Engineer: The target is UPF0102 protein Syn7502_00122 from Cyanophyceae: MVTAKIRGNQGENLVVQLLKAQGWEILATQWYCPCGELDIVACDRHRLIFVEVKTRSLGNWDEDGALAITKSKQKKLYISALEFLGQYPHLSNLDCRFDVALVNIDKSGIYQLYNYIESAFSAEES

The starting antibody Fv, numbered sequentially along each chain, is: VH: QVQLVQSGAEVKKPGASVKVSCKAFGYNVLYYILHWVRQAPGQGLEWVGWILFGAPVARYAQKFQGRVTMTRDTSISTAYMELSRLRSDDTAVYYCARGLTFQPGTIKSWGQGTMVTVSS VL: DIQMTQSPSSVSASVGDRVTIACQASQYIQNALNWYQQRPGKAPQLLIYKASNLASGVPSRFSGSGSGTDFTLTINSLQPEDFATYYCQQGYEIPATFGGGTKLEIK

Modelled complex:
Amino acid sequence: MVTAKIRGNQGENLVVQLLKAQGWEILATQWYCPCGELDIVACDRHRLIFVEVKTRSLGNWDEDGALAITKSKQKKLYISALEFLGQYPHLSNLDCRFDVALVNIDKSGIYQLYNYIESAFSAEES
Amino acid sequence: QVQLVQSGAEVKKPGASVKVSCKAFGYNVLYYILHWVRQAPGQGLEWVGWILFGAPVARYAQKFQGRVTMTRDTSISTAYMELSRLRSDDTAVYYCARGLTFQPGTIKSWGQGTMVTVSS
Amino acid sequence: DIQMTQSPSSVSASVGDRVTIACQASQYIQNALNWYQQRPGKAPQLLIYKASNLASGVPSRFSGSGSGTDFTLTINSLQPEDFATYYCQQGYEIPATFGGGTKLEIK
């Protein structure tokens, strides 16, 4: 039986490969800090993205997959990103955004990107 | 308006400790890094470190490692900097200061400063 | 650590003059260079960030330029309130570091 941790790791690996194929440079994966974890941190010449990956098997995604990330989780992701930039301030020149990748495991056990939501929530919410 | 209000001036003997407070108004402290910067009389500016309110994280300049501790109480939007084993060359004005949104290397809003005098 | 070298250490000038202050980083810092004004007895105030962006409320007579290691603050048509000390600061890596300052005095 594949555990939730193994499914999460494999979903993240899929998204990493898709990002690399699109020309993104991966700066970190599973970047831990006291407040939480950043699943994927990636950049290109102009942008710095923090990608949260959610993996489901046999589940339905609503059309607003970003709503599956609670306000509490969004806050933790924001604070974790702030800590990341506090340690690597040279990356602050890049345009930051938070993305969500939704991964399905189909009936054959194949991991597939179901949806990718750019700018799923704002870093400047007050 | 963003405002940082610091505790009053302190006079200390060498070997003592000092704890300076900085209370924040007009913004959500969870979403900004707070810096501490000092200035000896007639001298330039020296970065001491930064603290994060939303997590138990602080980073210190190497010069102060082992002597400085930065803490916070989020419920009252207040940060603290404690400097121990004081020496006469720790005499300075100590500032707290807030960075810009997602540009922690740029310091914009400064407290009024706290003079700490270390003398025999 | 990145050392910031500021020149000159002081300058005397008259109201209406144009003044240029230089700042050099010991290594590449892209455009992560900030400028501050400090009046006597006051906290520093941000003037310029990311080398050339004017902070909110800063008069247009202030401008910044440069990238990489060499940066310049320019003050056009000095006003009486501009007589203060000016600091550059790199925001590229921790620890943040400041130049030694430039004291601008009335001639």

Analyst: All structures and binding changes here are computed predictions, not observations.

Engineer: What's the likely effect of light-chain Ala32Leu in CDR-L1?

Analyst: Likely a gain in binding. Alanine has no lasting contact, whereas leucine reaches target His90, probably filling spare space. Light-chain Gln30 gains a hydrogen bond to that histidine's backbone, though heavy-chain Phe102 loses its backbone bond to target Ser92. This becomes the working design.

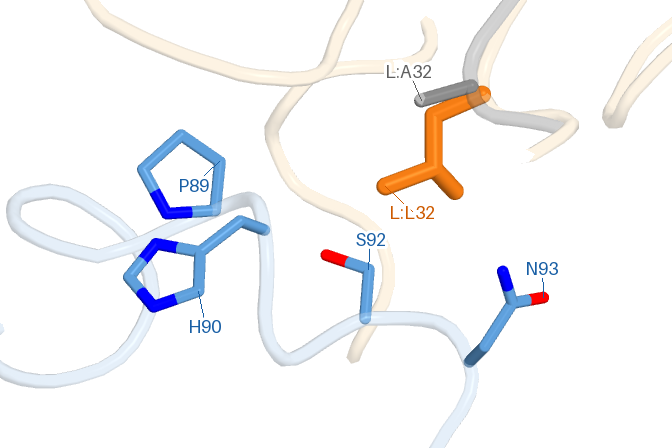
Light-chain Ala32Leu, with the old side chain gray, the new one orange, and target Pro89, His90, Ser92 and Asn93 blue. The close-ups each come from a single predicted structure, whose polar contacts are dashed; the discussion ignores those that don't recur across predictions.

Engineer: Do heavy-chain Tyr31Leu in CDR-H1 and Val57Ser in CDR-H2 make the association less stable?

Analyst: Yes, it is predicted to become less stable. Leucine keeps target Tyr78 but trades Lys75 and Ile79 for Leu82. Serine hydrogen-bonds to target Glu83, giving up valine's packing there and on Pro34. Either loss could matter, and neither replacement stays.

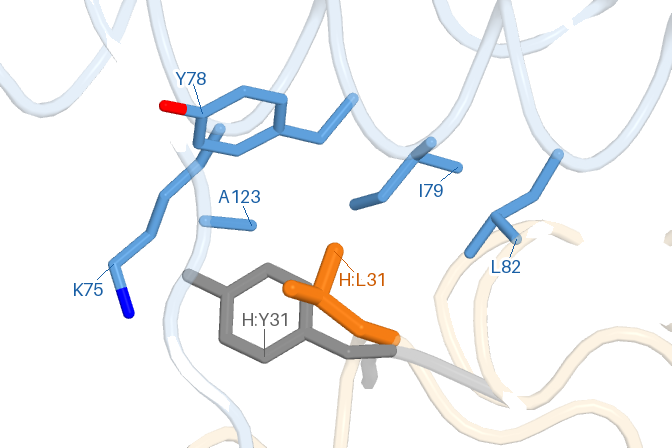
Heavy-chain Tyr31Leu with target Lys75, Tyr78, Ile79 and Leu82.

Engineer: Does the variant with heavy-chain Leu30Glu in CDR-H1 and Thr101Gly in CDR-H3 gain or lose affinity against the working design?

Analyst: It gains predicted affinity. Leucine only grazes target Ile79, while glutamate forms a salt bridge with target Lys75. Glycine gives up threonine's contact with target Tyr78. The charge pairing plausibly helps, but the replacements arrive together, and both carry forward.

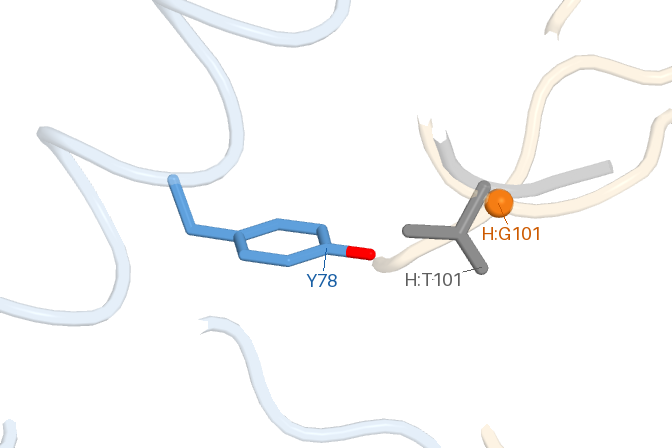
Heavy-chain Thr101Gly with target Tyr78.

Engineer: Evaluate the effect of heavy-chain Glu30Leu and Val57Tyr on affinity.

Analyst: Computed affinity decreases. Restoring leucine removes the salt bridge to target Lys75, while tyrosine meets the same target residues as valine, Pro34 and Glu83. That fits a useful bridge, though tyrosine's bulk could also hurt. The working design stands.

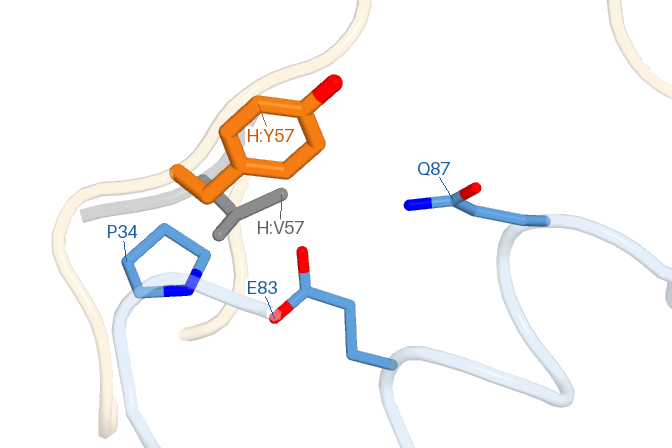
Heavy-chain Val57Tyr with target Pro34, Glu83 and Gln87.

Engineer: What's the likely effect of heavy-chain Tyr31Trp and Gly54Tyr with light-chain Tyr92Gln?

Analyst: Likely a loss in binding, so none is kept. Tryptophan and the CDR-L3 glutamine preserve their predecessors' contacts, and the CDR-H2 tyrosine reaches target Lys75 and Ile79. However, heavy-chain Glu30 and Ile33 lose packing against target Lys75 and Leu82, respectively. The added bulk may displace its neighbours.

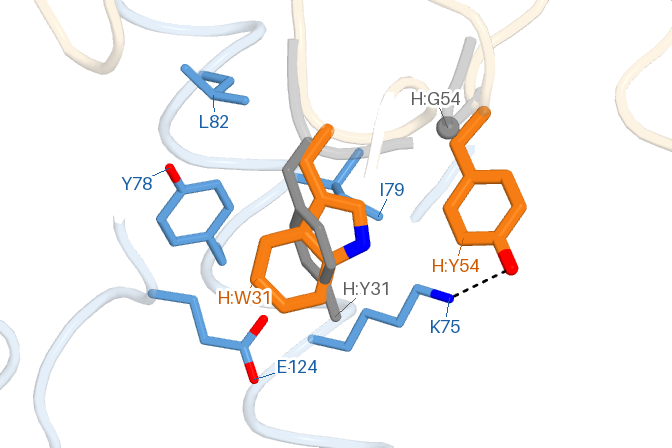
Heavy-chain Tyr31Trp and Gly54Tyr with target Lys75, Tyr78, Ile79 and Leu82.

Engineer: Does light-chain Gly91Arg in CDR-L3 make the association less stable?

Analyst: Yes, modelled stability falls, so glycine stays. Glycine only brushes target Pro89, while arginine hydrogen-bonds to target Ser92. But light-chain Gln30 loses its bond to target His90, and heavy-chain Pro104 shifts from target Gly86 to Leu82. Accommodating arginine may cost more than it returns.

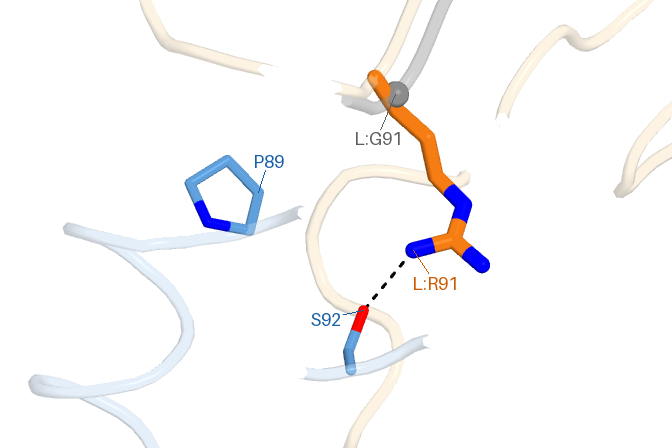
Light-chain Gly91Arg with target Pro89 and Ser92.

Engineer: Explain whether the light-chain Tyr92Ile variant gains or loses affinity.

Analyst: It loses predicted affinity and is set aside. Both residues lie against target His90 and make a backbone-to-backbone hydrogen bond with it, so the contacts don't explain the loss.

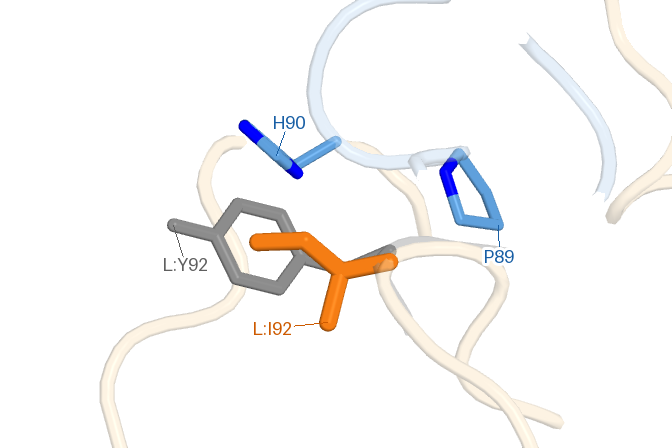
Light-chain Tyr92Ile with target Pro89 and His90.

Engineer: Evaluate the effect of light-chain Tyr92Asn on affinity.

Analyst: No discernible effect is predicted. Asparagine also preserves the packing and backbone bond with target His90. The ring therefore seems dispensable, and isoleucine's drawback may be its branching near the backbone. The working design keeps tyrosine.

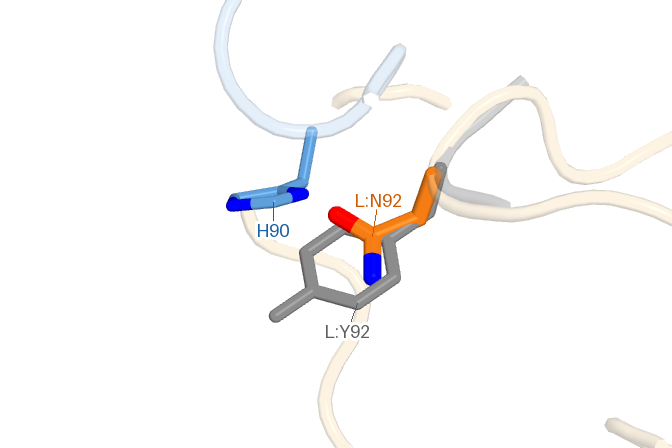
Light-chain Tyr92Asn with target His90.

Engineer: What's the likely effect of heavy-chain Tyr32His in CDR-H1 with light-chain Glu93Asp and Ile94Tyr in CDR-L3?

Analyst: Likely a gain in binding. Histidine exchanges a glancing contact with target Leu82 for packing against Glu125. Where isoleucine skims target Gly86 and Pro89, tyrosine rests on both and hydrogen-bonds to the glycine's backbone. Glycine leaves a helix surface exposed, which may suit a ring bearing a hydroxyl. Aspartate, like glutamate, hardly reaches target Pro89. All three carry forward, their separate contributions unknown.

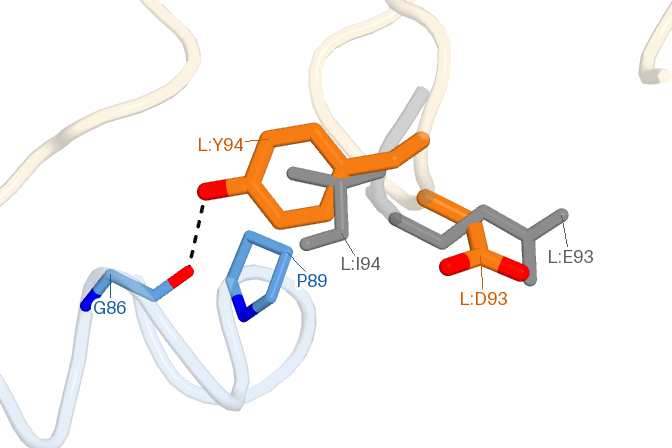
Light-chain Ile94Tyr and Glu93Asp with target Gly86 and Pro89.

Engineer: Do heavy-chain Pro56Ser in CDR-H2 and Gly101Met make the association less stable?

Analyst: Yes, it is expected to be less stable, and both are dropped. Serine loses proline's contact with target Pro34. Methionine, unlike glycine, reaches target Ala123, while heavy-chain Phe102 loses that residue and target Ala81. Methionine may be crowding the neighbouring ring.

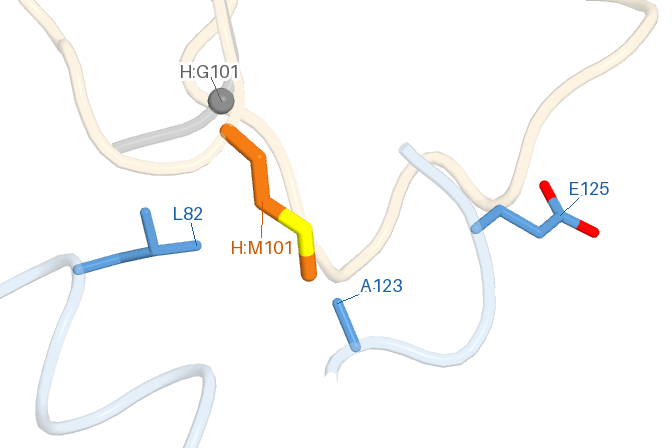
Heavy-chain Gly101Met with target Leu82, Ala123 and Glu125.

Engineer: Does the variant with heavy-chain Gln103Leu in CDR-H3 gain or lose affinity?

Analyst: Neither; predicted affinity is conserved. Leucine sits against target Ser92 as glutamine does, suggesting that this contact doesn't need an amide. Glutamine stays.

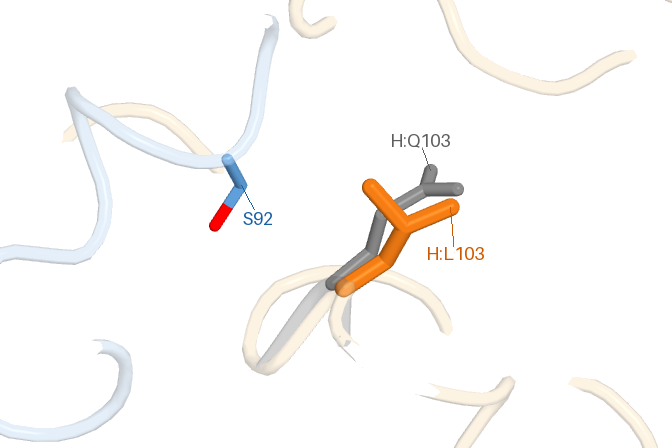
Heavy-chain Gln103Leu with target Ser92.

Engineer: Evaluate heavy-chain Tyr31Glu together with light-chain Lys50His and Tyr92His.

Analyst: Modelled affinity decreases. Glutamate keeps target Tyr78 but loses Lys75, despite their opposite charges. Light-chain His50 in CDR-L2 meets target Ser92 more closely than lysine does, while light-chain His92 still touches target His90 but loses the backbone bond. No single cause can be assigned, and the working design stands.

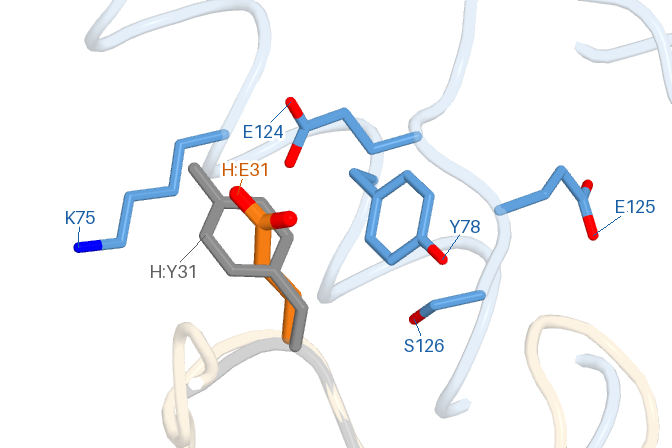
Heavy-chain Tyr31Glu with target Lys75, Tyr78, Glu124 and Glu125.

Engineer: What's the likely effect of heavy-chain Pro56Ala?

Analyst: Likely no real change, so proline stays. Alanine lets go of target Pro34 at little apparent cost. Serine loses the same contact, which points toward methionine as the problem in that earlier variant, without proving it.

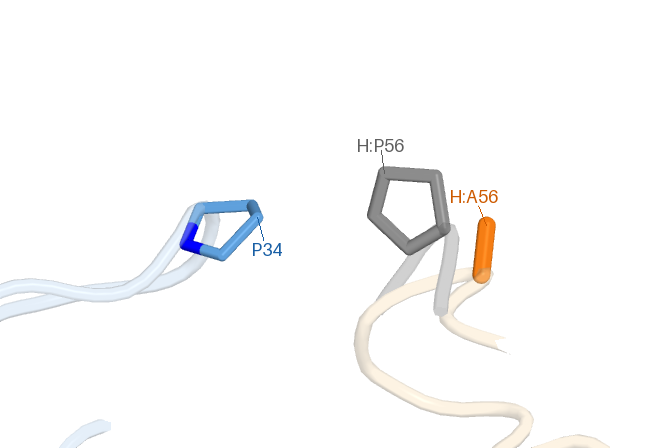
Heavy-chain Pro56Ala with target Pro34.

Engineer: Does heavy-chain Gln103Tyr with light-chain Leu32Ile and Tyr94Ser make the association less stable?

Analyst: Yes, it is predicted to be far less stable, and none is kept. The heavy-chain tyrosine retains contact with target Ser92, whereas isoleucine loses leucine's contact there. Serine gives up the bond and packing at target Gly86 and scarcely reaches Pro89. Uncovering that patch is a plausible cause, though it isn't isolated.

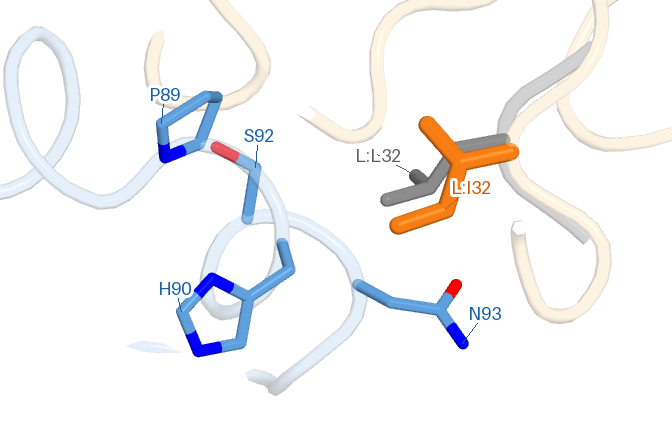
Light-chain Leu32Ile with target Pro89, His90, Ser92 and Asn93.

Engineer: Explain whether the heavy-chain Tyr31Ser, Gly54Leu and Phe102Val variant gains or loses affinity.

Analyst: It loses a great deal of predicted affinity. Phenylalanine in CDR-H3 nestles among target Tyr78, Ala81, Leu82, Leu85, Cys96, Phe98 and Ala123; valine no longer reaches Ala81, Phe98 or Ala123. Serine loses target Lys75 and Tyr78, while leucine adds packing against target Ile79. Removing both rings probably leaves hydrophobic surface poorly covered. All three replacements are dropped.

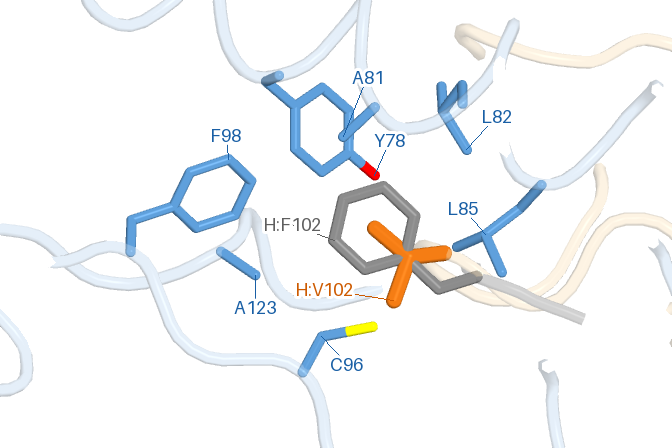
Heavy-chain Phe102Val with target Tyr78, Ala81, Leu82, Leu85, Cys96, Phe98 and Ala123.

Engineer: Evaluate the effect of light-chain Asn31His in CDR-L1.

Analyst: There is no discernible effect on computed affinity. Both residues only graze target Asn93, consistent with a peripheral position. Asparagine stays.

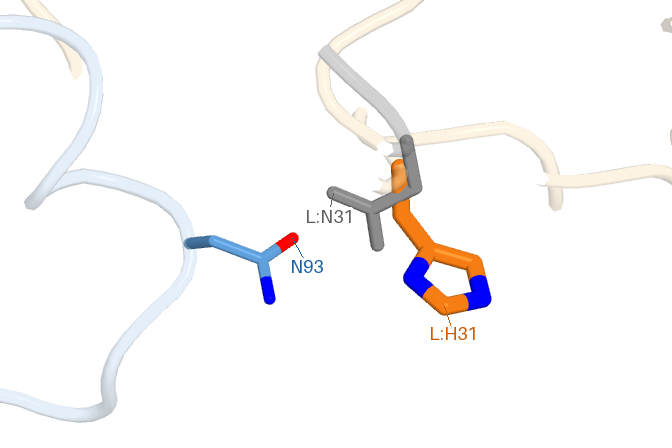
Light-chain Asn31His with target Asn93.

Engineer: Which design is best overall?

Analyst: The one with heavy-chain Leu30Glu, Tyr32His and Thr101Gly and light-chain Ala32Leu, Glu93Asp and Ile94Tyr. It is predicted to bind far better than the start, with a confidently modelled interface: VH: QVQLVQSGAEVKKPGASVKVSCKAFGYNVEYHILHWVRQAPGQGLEWVGWILFGAPVARYAQKFQGRVTMTRDTSISTAYMELSRLRSDDTAVYYCARGLGFQPGTIKSWGQGTMVTVSS VL: DIQMTQSPSSVSASVGDRVTIACQASQYIQNLLNWYQQRPGKAPQLLIYKASNLASGVPSRFSGSGSGTDFTLTINSLQPEDFATYYCQQGYDYPATFGGGTKLEIK

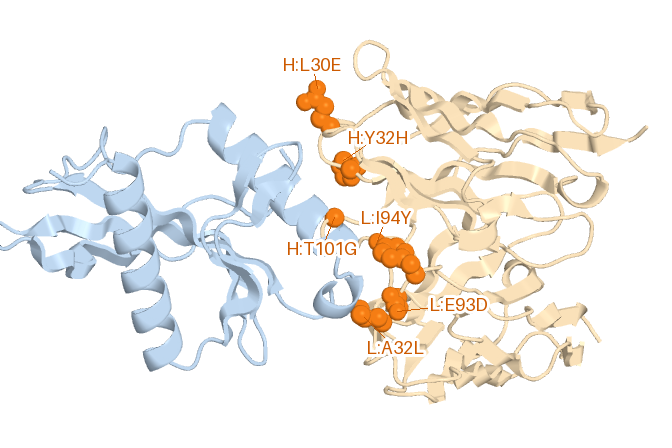
The final complex, with the target pale blue, the binder pale orange, and side chains that differ from the start as orange spheres.

Engineer: What does this target want from a binder?

Analyst: The predictions favor hydrophobic coverage of its helical surface, with polar contacts around it. Heavy-chain Phe102 fills the site between target Leu82 and Phe98, and heavy-chain Tyr31 covers target Lys75 and Tyr78. Light-chain Leu32, against target His90, is the only improvement shown on its own. The favored combinations also place light-chain Tyr94 over target Gly86, acidic heavy-chain Glu30 beside target Lys75, heavy-chain His32 against target Glu125, and a small glycine at heavy-chain 101.

Heavy-chain 56 tolerates alanine and 103 leucine, while light-chain 31 accepts histidine and 92 asparagine. The predictions argue against arginine at light-chain 91 and isoleucine at light-chain 92. From combined replacements only, they also discourage shrinking the aromatics at heavy-chain 31 and 102 or light-chain 94, and adding bulk at heavy-chain 54 or 101, where new contacts come with losses elsewhere.